# Designing a minibinder for a phage tail tube assembly chaperone

The target is a phage tail tube assembly chaperone from Jeotgalibaca porci, possibly just one domain of the protein. Its binding site is largely helical, with flanking loops, and mixes nonpolar side chains with polar and acidic ones.

Target sequence: MADTIKISLQKELGIKKDFEIKTSNRNIMKVTEMQLKMAQAEDTEGKTGIEIMKMSLEAIKANVDFLTDIFKLNKEQVGRLEDMDTTETTILVNRVFMRLMGNTDEEVEAIFAEPVEDGEEVGKE

The binder has 75 residues and meets this site with two helices.

Starting binder: MDEVSEEEIRELRREIREAFRELVHALRELRKRLNSGDFDSEDEEEFEEELRKLFRRAGRLNELMFLLMFARLRQ

Predicted complex (target, then binder):
């Protein structure tokens, strides 16, 4: 019936309630549209430094627009989102992608649990 | 629908996890460079290269997520 996932934005935006997001065809299409925009931004070959900077600004705007639309953020919450560190906004967008694509919260969190700062690959065996 | 599809999905999830970790690493390295105050005009090419690397990492992750989505539709 209702296929929903719960996503917390407390760390990022200080919002105490959890968001219930339907894994509907509509939301999957929004993910797909966002991923297509990012795929277009992937092609940096032959682009000037100015073009790369423009692509960076467009990517930031696209991230904010996507999160605003998926979570139905109000103006105050969008303001908090625009004040976020760009790195954290990008990470949040990709976490939302993976959650909507069927990955569990545990699987997504495992990706961020081990920062790769050193040669800590020895325990992979 | 078949065993090959299940193996493909498992491999895609593994590759997604690896690509995600690479993206996070690239984002953290870029932030470190920006925060260190080392950025100047001579580092402009290096900054542009880091941005190109970041877009390549994001694109690879995107591609893998597309492939996973389509693989699951074929099941």
């Amino acid at each position: 019936m209702a296929d929903t996932i719960k996503i917390s934005l407390q760390k990022e935006l200080g919002i105490k309630k959890d968001f219930e997001i339907k894994t509907s065809n509509r939301n999957i299409m929004k993910v797909t549209e966002m991923q297509l925009k990012m795929a277009q931004a992937e092609d940096t070959e032959g682009k000037t430094g100015i073009e790369i900077m423009k692509m960076s600004l467009e990517a930031i705007k696209a991230n904010v627009d996507f999160l605003t639309d998926i979570f139905k953020l109000n103006k105050e919450q969008v303001g908090r989102l625009e004040d976020m560190d760009t790195t954290e906004t990008t990470i949040l967008v990709n976490r939302v992608f993976m959650r909507l694509m069927g990955n569990t919260d545990e699987e997504v969190e495992a990706i961020f649990a081990e920062p790769v700062e050193d040669g800590e690959e020895v325990g992979k065996e | 629908m078949d065993e090959v599809s299940e193996e493909e999905i498992r491999e895609l999830r593994r590759e997604i996890r690896e690509a995600f970790r690479e993206l996070v690493h690239a984002l953290r390295e870029l932030r470190k460079r920006l925060n260190s105050g080392d950025f100047d005009s001579e580092d402009e090419e290096e900054f542009e290269e880091e941005l190109r690397k970041l877009f390549r990492r994001a694109g690879r992750l995107n591609e893998l997520m597309f492939l996973l989505m389509f693989a699951r539709l074929r099941q």

All structures and binding changes here are a computer model's predictions, not experimental observations. Each design makes one or two swaps in the reference, the best binder so far, which at first is the starting sequence. Swaps always refer to binder residues.

## Around the target's C-terminal region

Design 1. What happens with R13L in helix 1 and R72K near the end of helix 2?

Result: Computed binding goes up, and this design becomes the reference. R13 only grazes target N103, whereas leucine packs against target I111, a natural nonpolar partner. R72 hydrogen-bonds to the backbone of target M101, while lysine merely brushes that region. The leucine contact is a plausible source of the gain, but neither swap is tested alone.

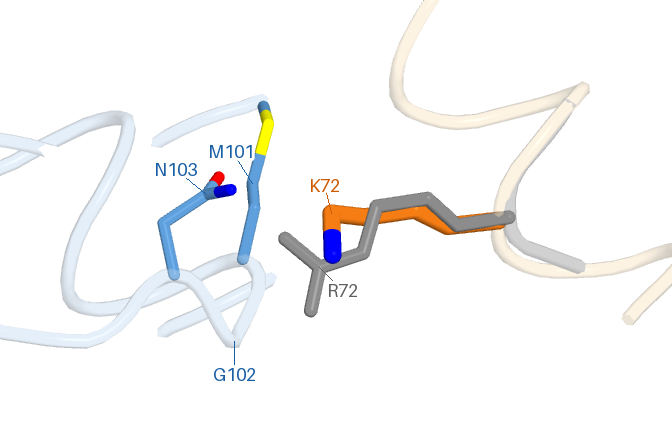
R72K near target M101, G102 and N103, with the old binder laid onto the new pose; in close-ups the old side chain is gray, the new one orange and target residues blue. Throughout, dashed lines are the polar contacts of just the one model drawn; the text goes by what most predictions agree on, which may be fewer bonds.

Design 2. How does the binder respond to F20L in helix 1 and E48D in helix 2?

Result: Computed binding is essentially unchanged, so the reference stays. F20 lies against target I91 and F112, and the smaller leucine keeps only F112. The shortened acid at 48 almost loses touch with target G49. New packing elsewhere, including binder L61 against target N94, may compensate.

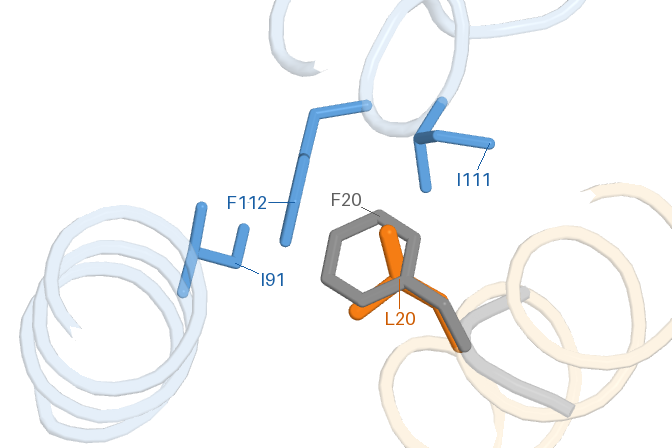
F20L beside target I91, I111 and F112.

Design 3. What about F20W together with L61K in helix 2?

Result: The pair is strongly disfavored by the calculation and is dropped. In the reference, F20 rests on target I91 and F112, and L61 lightly touches target N94. The variant has no reliable pose, so its contacts cannot be read. Tryptophan may be too bulky, or lysine may bring charge into a sheltered spot.

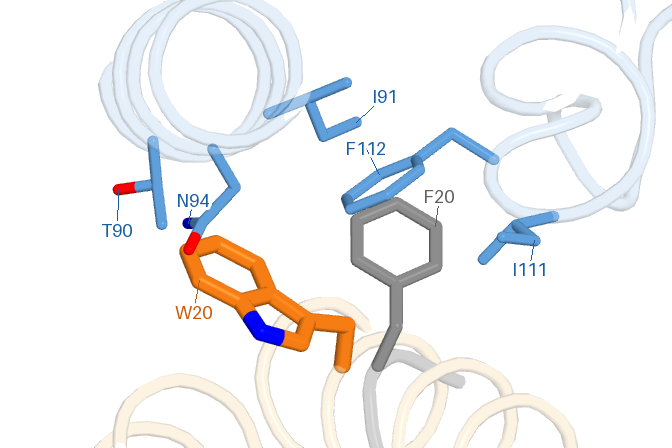
F20W laid onto the earlier design's pose, near target I91, N94 and F112.

## Helix 2 and the neighboring face of helix 1

Design 4. Does L51I, which moves a side-chain branch closer to the backbone of helix 2, make a difference?

Result: The modelled interface holds steady, and leucine stays. L51 packs against target I52, M53 and S56, while isoleucine reaches only I52. The narrower footprint has no evident cost, suggesting some freedom in the shape of this nonpolar side chain.

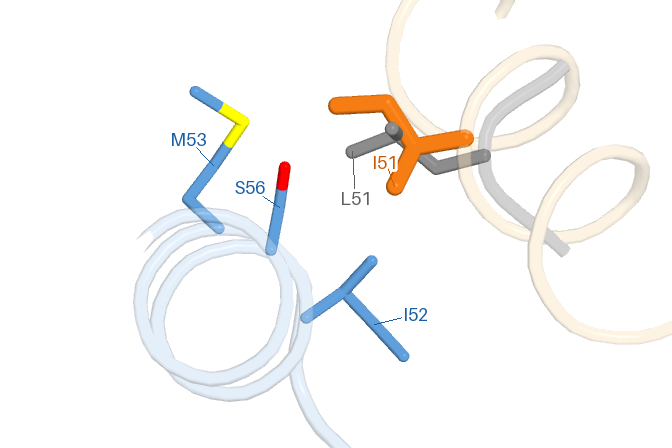
L51I beside target I52, M53 and S56.

Design 5. What follows from replacing two arginines, with R21Q in helix 1 and R52E in helix 2?

Result: The pair is predicted to impair binding and is not kept. R52 hydrogen-bonds to the backbone of target T44 and K47. Glutamate still packs against target T44 and I52 but cannot donate hydrogen bonds to backbone carbonyls. Glutamine at 21 firms up a faint contact with target P115, so the lost bonds seem the likelier cause.

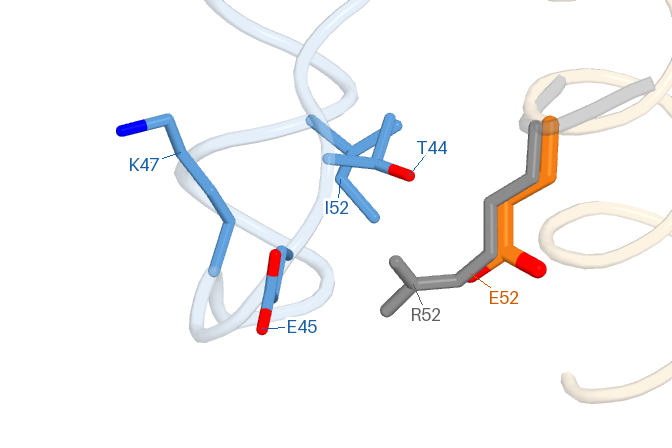
R52E near target T44, K47 and I52.

Design 6. How do R28W in helix 1 and N62K in helix 2 fare?

Result: Computed binding goes down, leaving the reference in place. Tryptophan trades R28's salt bridge with target E88 for packing on target T87. Lysine gives up N62's hydrogen bond to the backbone of target Q35, but bonds to target N94 and packs against Q35, M38 and F97. The lost salt bridge or a crowded lysine could outweigh these extra contacts.

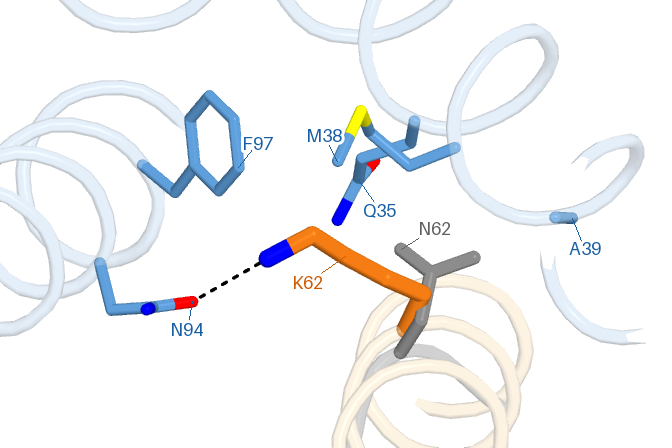
N62K among target Q35, M38, N94 and F97.

Design 7. What is the effect of R21M in helix 1 with E63K in helix 2?

Result: The modelled interface improves, and both swaps enter the reference. Methionine packs against the ring of target P115, which R21 only skims. E63 has no steady partner, whereas lysine forms a salt bridge with target E42. Binder R17 also gains a hydrogen bond to the backbone of target A113. Both swaps make chemical sense, and their contributions cannot be separated.

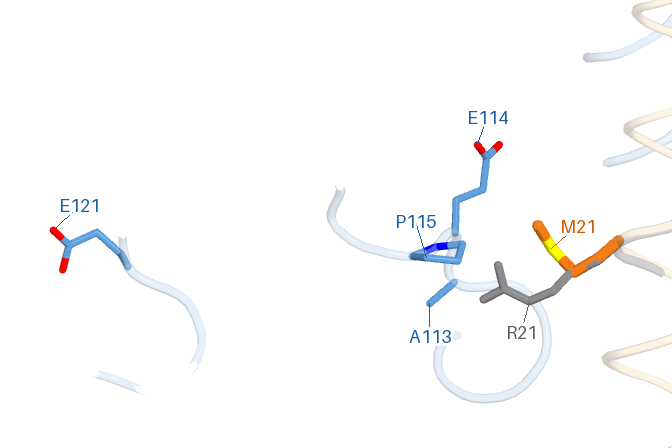
R21M near target A113, E114 and P115.

Design 8. What does M65I alone do in helix 2?

Result: It is disfavored by the calculation, so methionine remains. M65 reaches a nonpolar cluster formed by target F97, M98 and M101. Isoleucine keeps M98 and adds N94 but loses the other two, and binder K63 loses its salt bridge to target E42. The cluster appears to suit a long, flexible side chain better than a short, branched one.

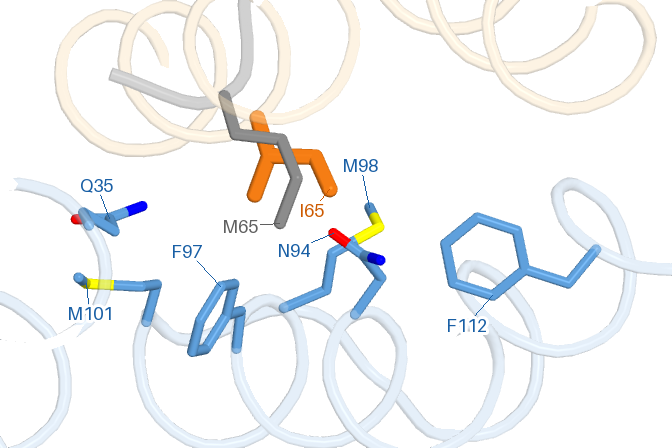
M65I among target N94, F97, M98 and M101.

## The long contact faces of both helices

Design 9. What happens when both helices receive a tyrosine, through F20Y and E48Y?

Result: Computed binding stays level, and neither swap is adopted. Y20 preserves phenylalanine's packing against target I91 and F112. Y48 keeps the contact with target G49 and adds M53. Elsewhere, binder R52, N62 and K72 each lose a polar interaction, which may cancel any benefit.

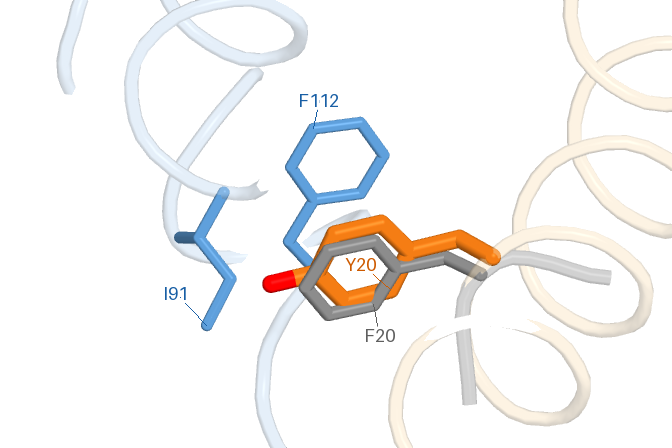
F20Y beside target I91 and F112.

Design 10. How does the interface respond to two small hydroxyl side chains, L27T in helix 1 and G59S in helix 2?

Result: The modelled interface deteriorates sharply, and the pair is discarded. L27 packs against target T87 and T90. Threonine hydrogen-bonds to T87 but loses T90, and binder V24 comes away from target I91. Serine presses against target E42, where glycine hardly makes contact. Lost nonpolar coverage at 27, crowding at 59, or both could be responsible.

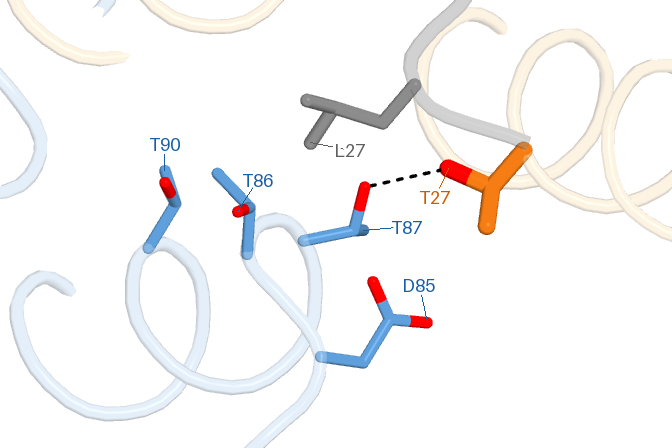
L27T near target T86, T87 and T90.

Design 11. Does introducing a charge with M69R, late in helix 2, matter?

Result: The calculation shows no clear preference, so M69 stays. Both side chains pack against target M101, although binder L68 loses its contact with target M98. Arginine's hydrocarbon stem can probably stand in for methionine while its charged tip remains in water.

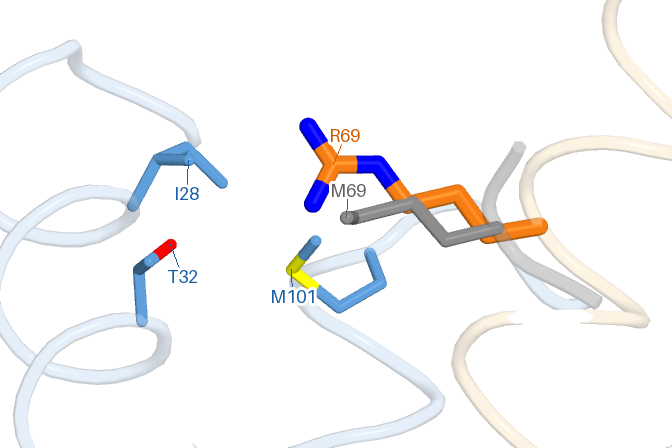
M69R near target I28, T32 and M101.

Design 12. What comes of turning two arginines into amides, with R31N in helix 1 and R52Q in helix 2?

Result: Computed binding falls, and the reference keeps both arginines. Asparagine replaces R31's salt bridge to target D85 with hydrogen bonds to D85 and T87. Glutamine retains packing on target I52 but loses the backbone bonds to target T44 and K47. Those bonds also vanish in design 5, which suggests that arginine's reach and donor groups matter at 52, though both tests include a second swap.

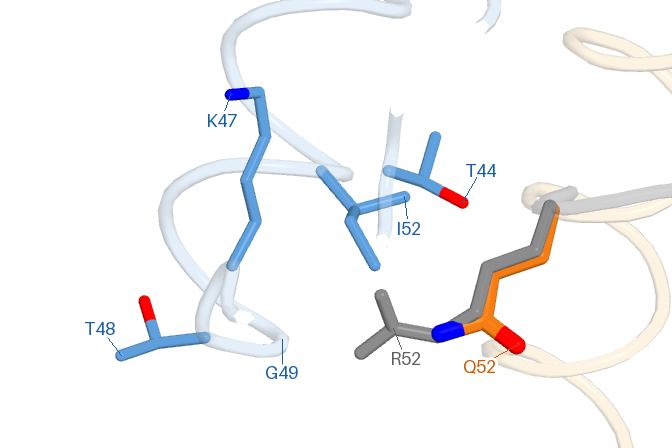
R52Q near target T44, K47 and I52.

Design 13. What about F55R on its own, in the middle of helix 2?

Result: This swap is predicted to impair binding severely and is not carried forward. F55 nestles among target A41, T44, M55 and S56, while arginine touches only T44. Packing also loosens at distant binder residues V24 and L68. The ring probably anchors the helix in a pocket that a flexible, charged side chain fills poorly.

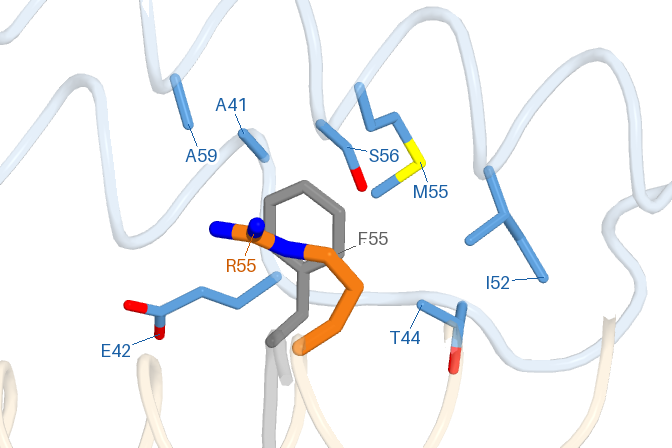
F55R among target A41, T44, M55 and S56.

## Around target Q35, D85 and M101

Design 14. What does trimming a helix 2 side chain with N62A do?

Result: The calculation favors alanine, which joins the reference. N62 hydrogen-bonds to the backbone of target Q35 and packs against Q35 and M38. Alanine keeps only the Q35 packing, while neighboring binder K63 gains contact with target A39. A small, helix-friendly residue may let the surfaces settle together, a reading consistent with the outcome for the long lysine in design 6.

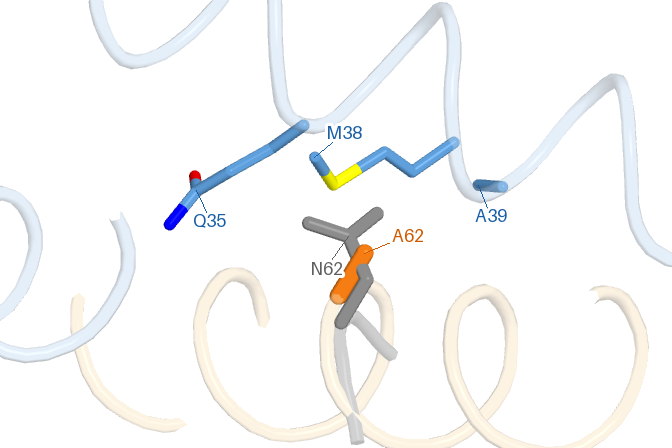
N62A beside target Q35, M38 and A39.

Design 15. How do L27M in helix 1 and F66I in helix 2 fare?

Result: The pair is predicted to improve binding and becomes the reference. Methionine keeps leucine's contacts with target T87 and T90 and extends to T86. Isoleucine packs against target Q35 and L36, whereas F66 only brushes target T32 and Q35. Binder L68 also gains contact with target M101. Both positions appear to fit more snugly, so neither earns sole credit.

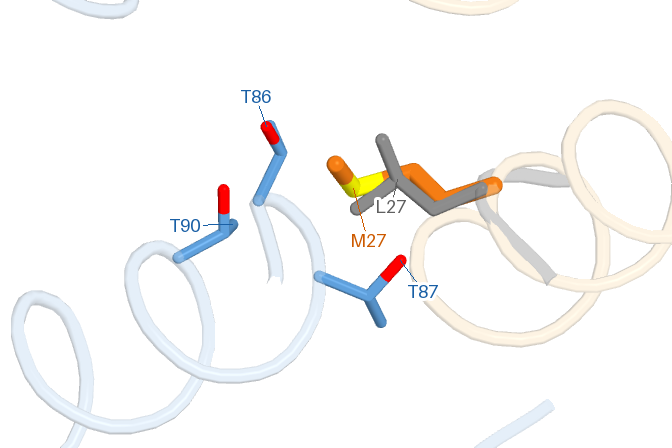
L27M against target T86, T87 and T90.

Design 16. Does exchanging one basic residue for another, R31K in helix 1, change anything?

Result: Computed binding barely moves, and arginine is retained. Lysine preserves the salt bridge with target D85 and also packs against it. Taken with the asparagine in design 12, this suggests that positive charge matters more here than which residue supplies it.

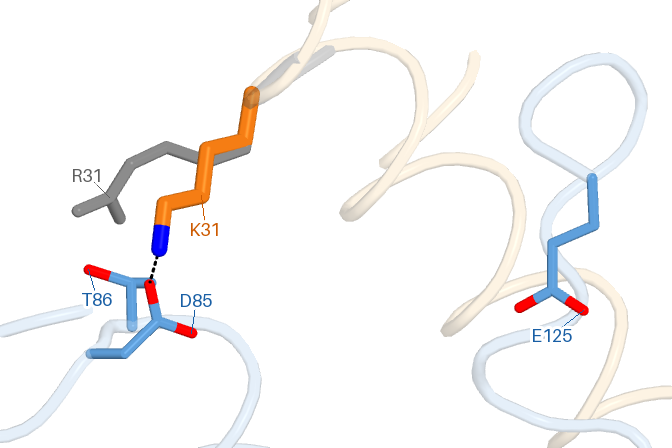
R31K near target D85, T86 and E125.

Design 17. What happens when E7R, early in helix 1, accompanies L51I?

Result: The modelled interface is about as good as before, so the reference stands. Neither glutamate nor arginine at 7 makes steady contact with the target. Isoleucine at 51 keeps target I52 and loses M53, much as in design 4.

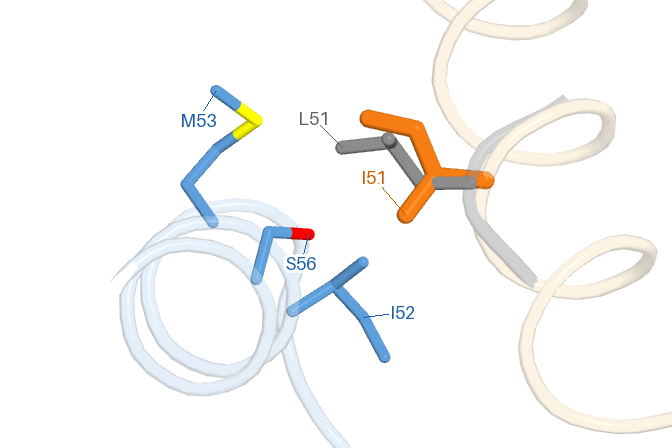
L51I alongside target I52, M53 and S56.

Design 18. What follows from replacing two leucines, with L23S in helix 1 and L68I in helix 2?

Result: Computed binding drops steeply, and both leucines stay. L68 packs against target M98 and M101, but isoleucine loses both and only grazes N103. Serine gives up L23's faint contact with target T90. Binder M27 and I66 lose packing too. The methionine patch may need leucine's shape, or L23 may support the binder's own fold.

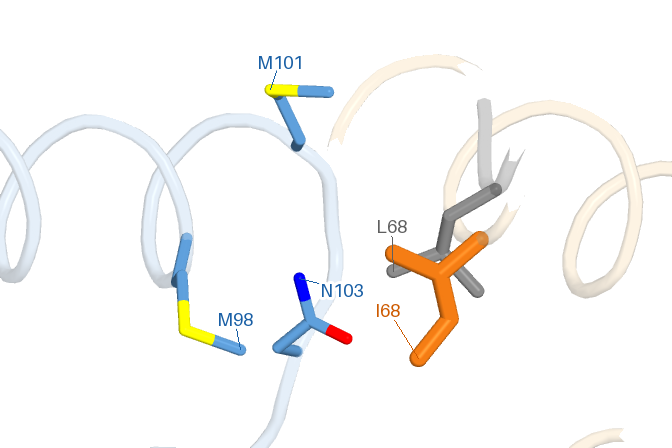
L68I near target M98, M101 and N103.

## The complete interface

The best binder overall is design 15, carrying R13L, R21M, L27M, N62A, E63K, F66I and R72K. Its computed binding is far better than that of the starting sequence, and its interface is predicted with confidence.

Final binder: MDEVSEEEIRELLREIREAFMELVHAMRELRKRLNSGDFDSEDEEEFEEELRKLFRRAGRLAKLMILLMFAKLRQ

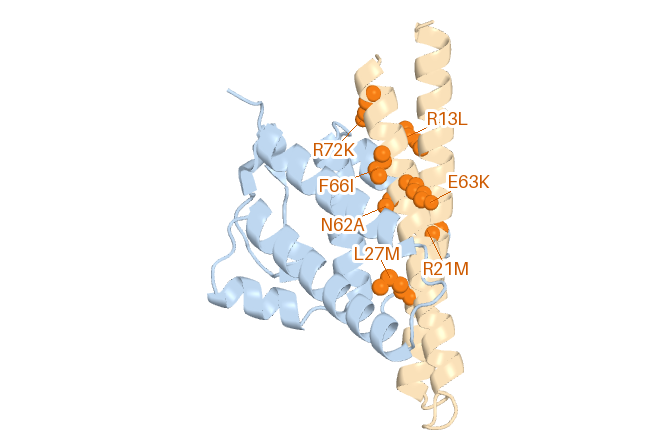
The final complex, with the target pale blue, the binder pale orange and side chains that differ from the start as orange spheres.

## What this target wants from a binder

The predictions favor a well-fitted nonpolar core. The clearest evidence, from single swaps, supports binder F55 in the pocket around target A41 and M55, flexible M65 against target F97 and M98, and a small alanine at 62 facing target Q35. Paired swaps suggest further nonpolar contacts at binder L13, M21, M27, I66 and L68. Binder F20 covers target I91 and F112, with leucine or tyrosine tolerated in the pairs tested.

Around this core, the calculations favor designs with basic side chains: binder R28, R31 and K63 meet target E88, D85 and E42, respectively, and binder R52 bonds to the loop backbone at target T44 and K47. Binder positions 7, 48, 51 and 69 appear more forgiving.

The predictions argue against arginine at binder position 55 and isoleucine at 65. Less directly, they discourage losing arginine at 52 or positive charge at 28 and 31, and they weigh heavily against the pairs F20W with L61K, L27T with G59S, and L23S with L68I.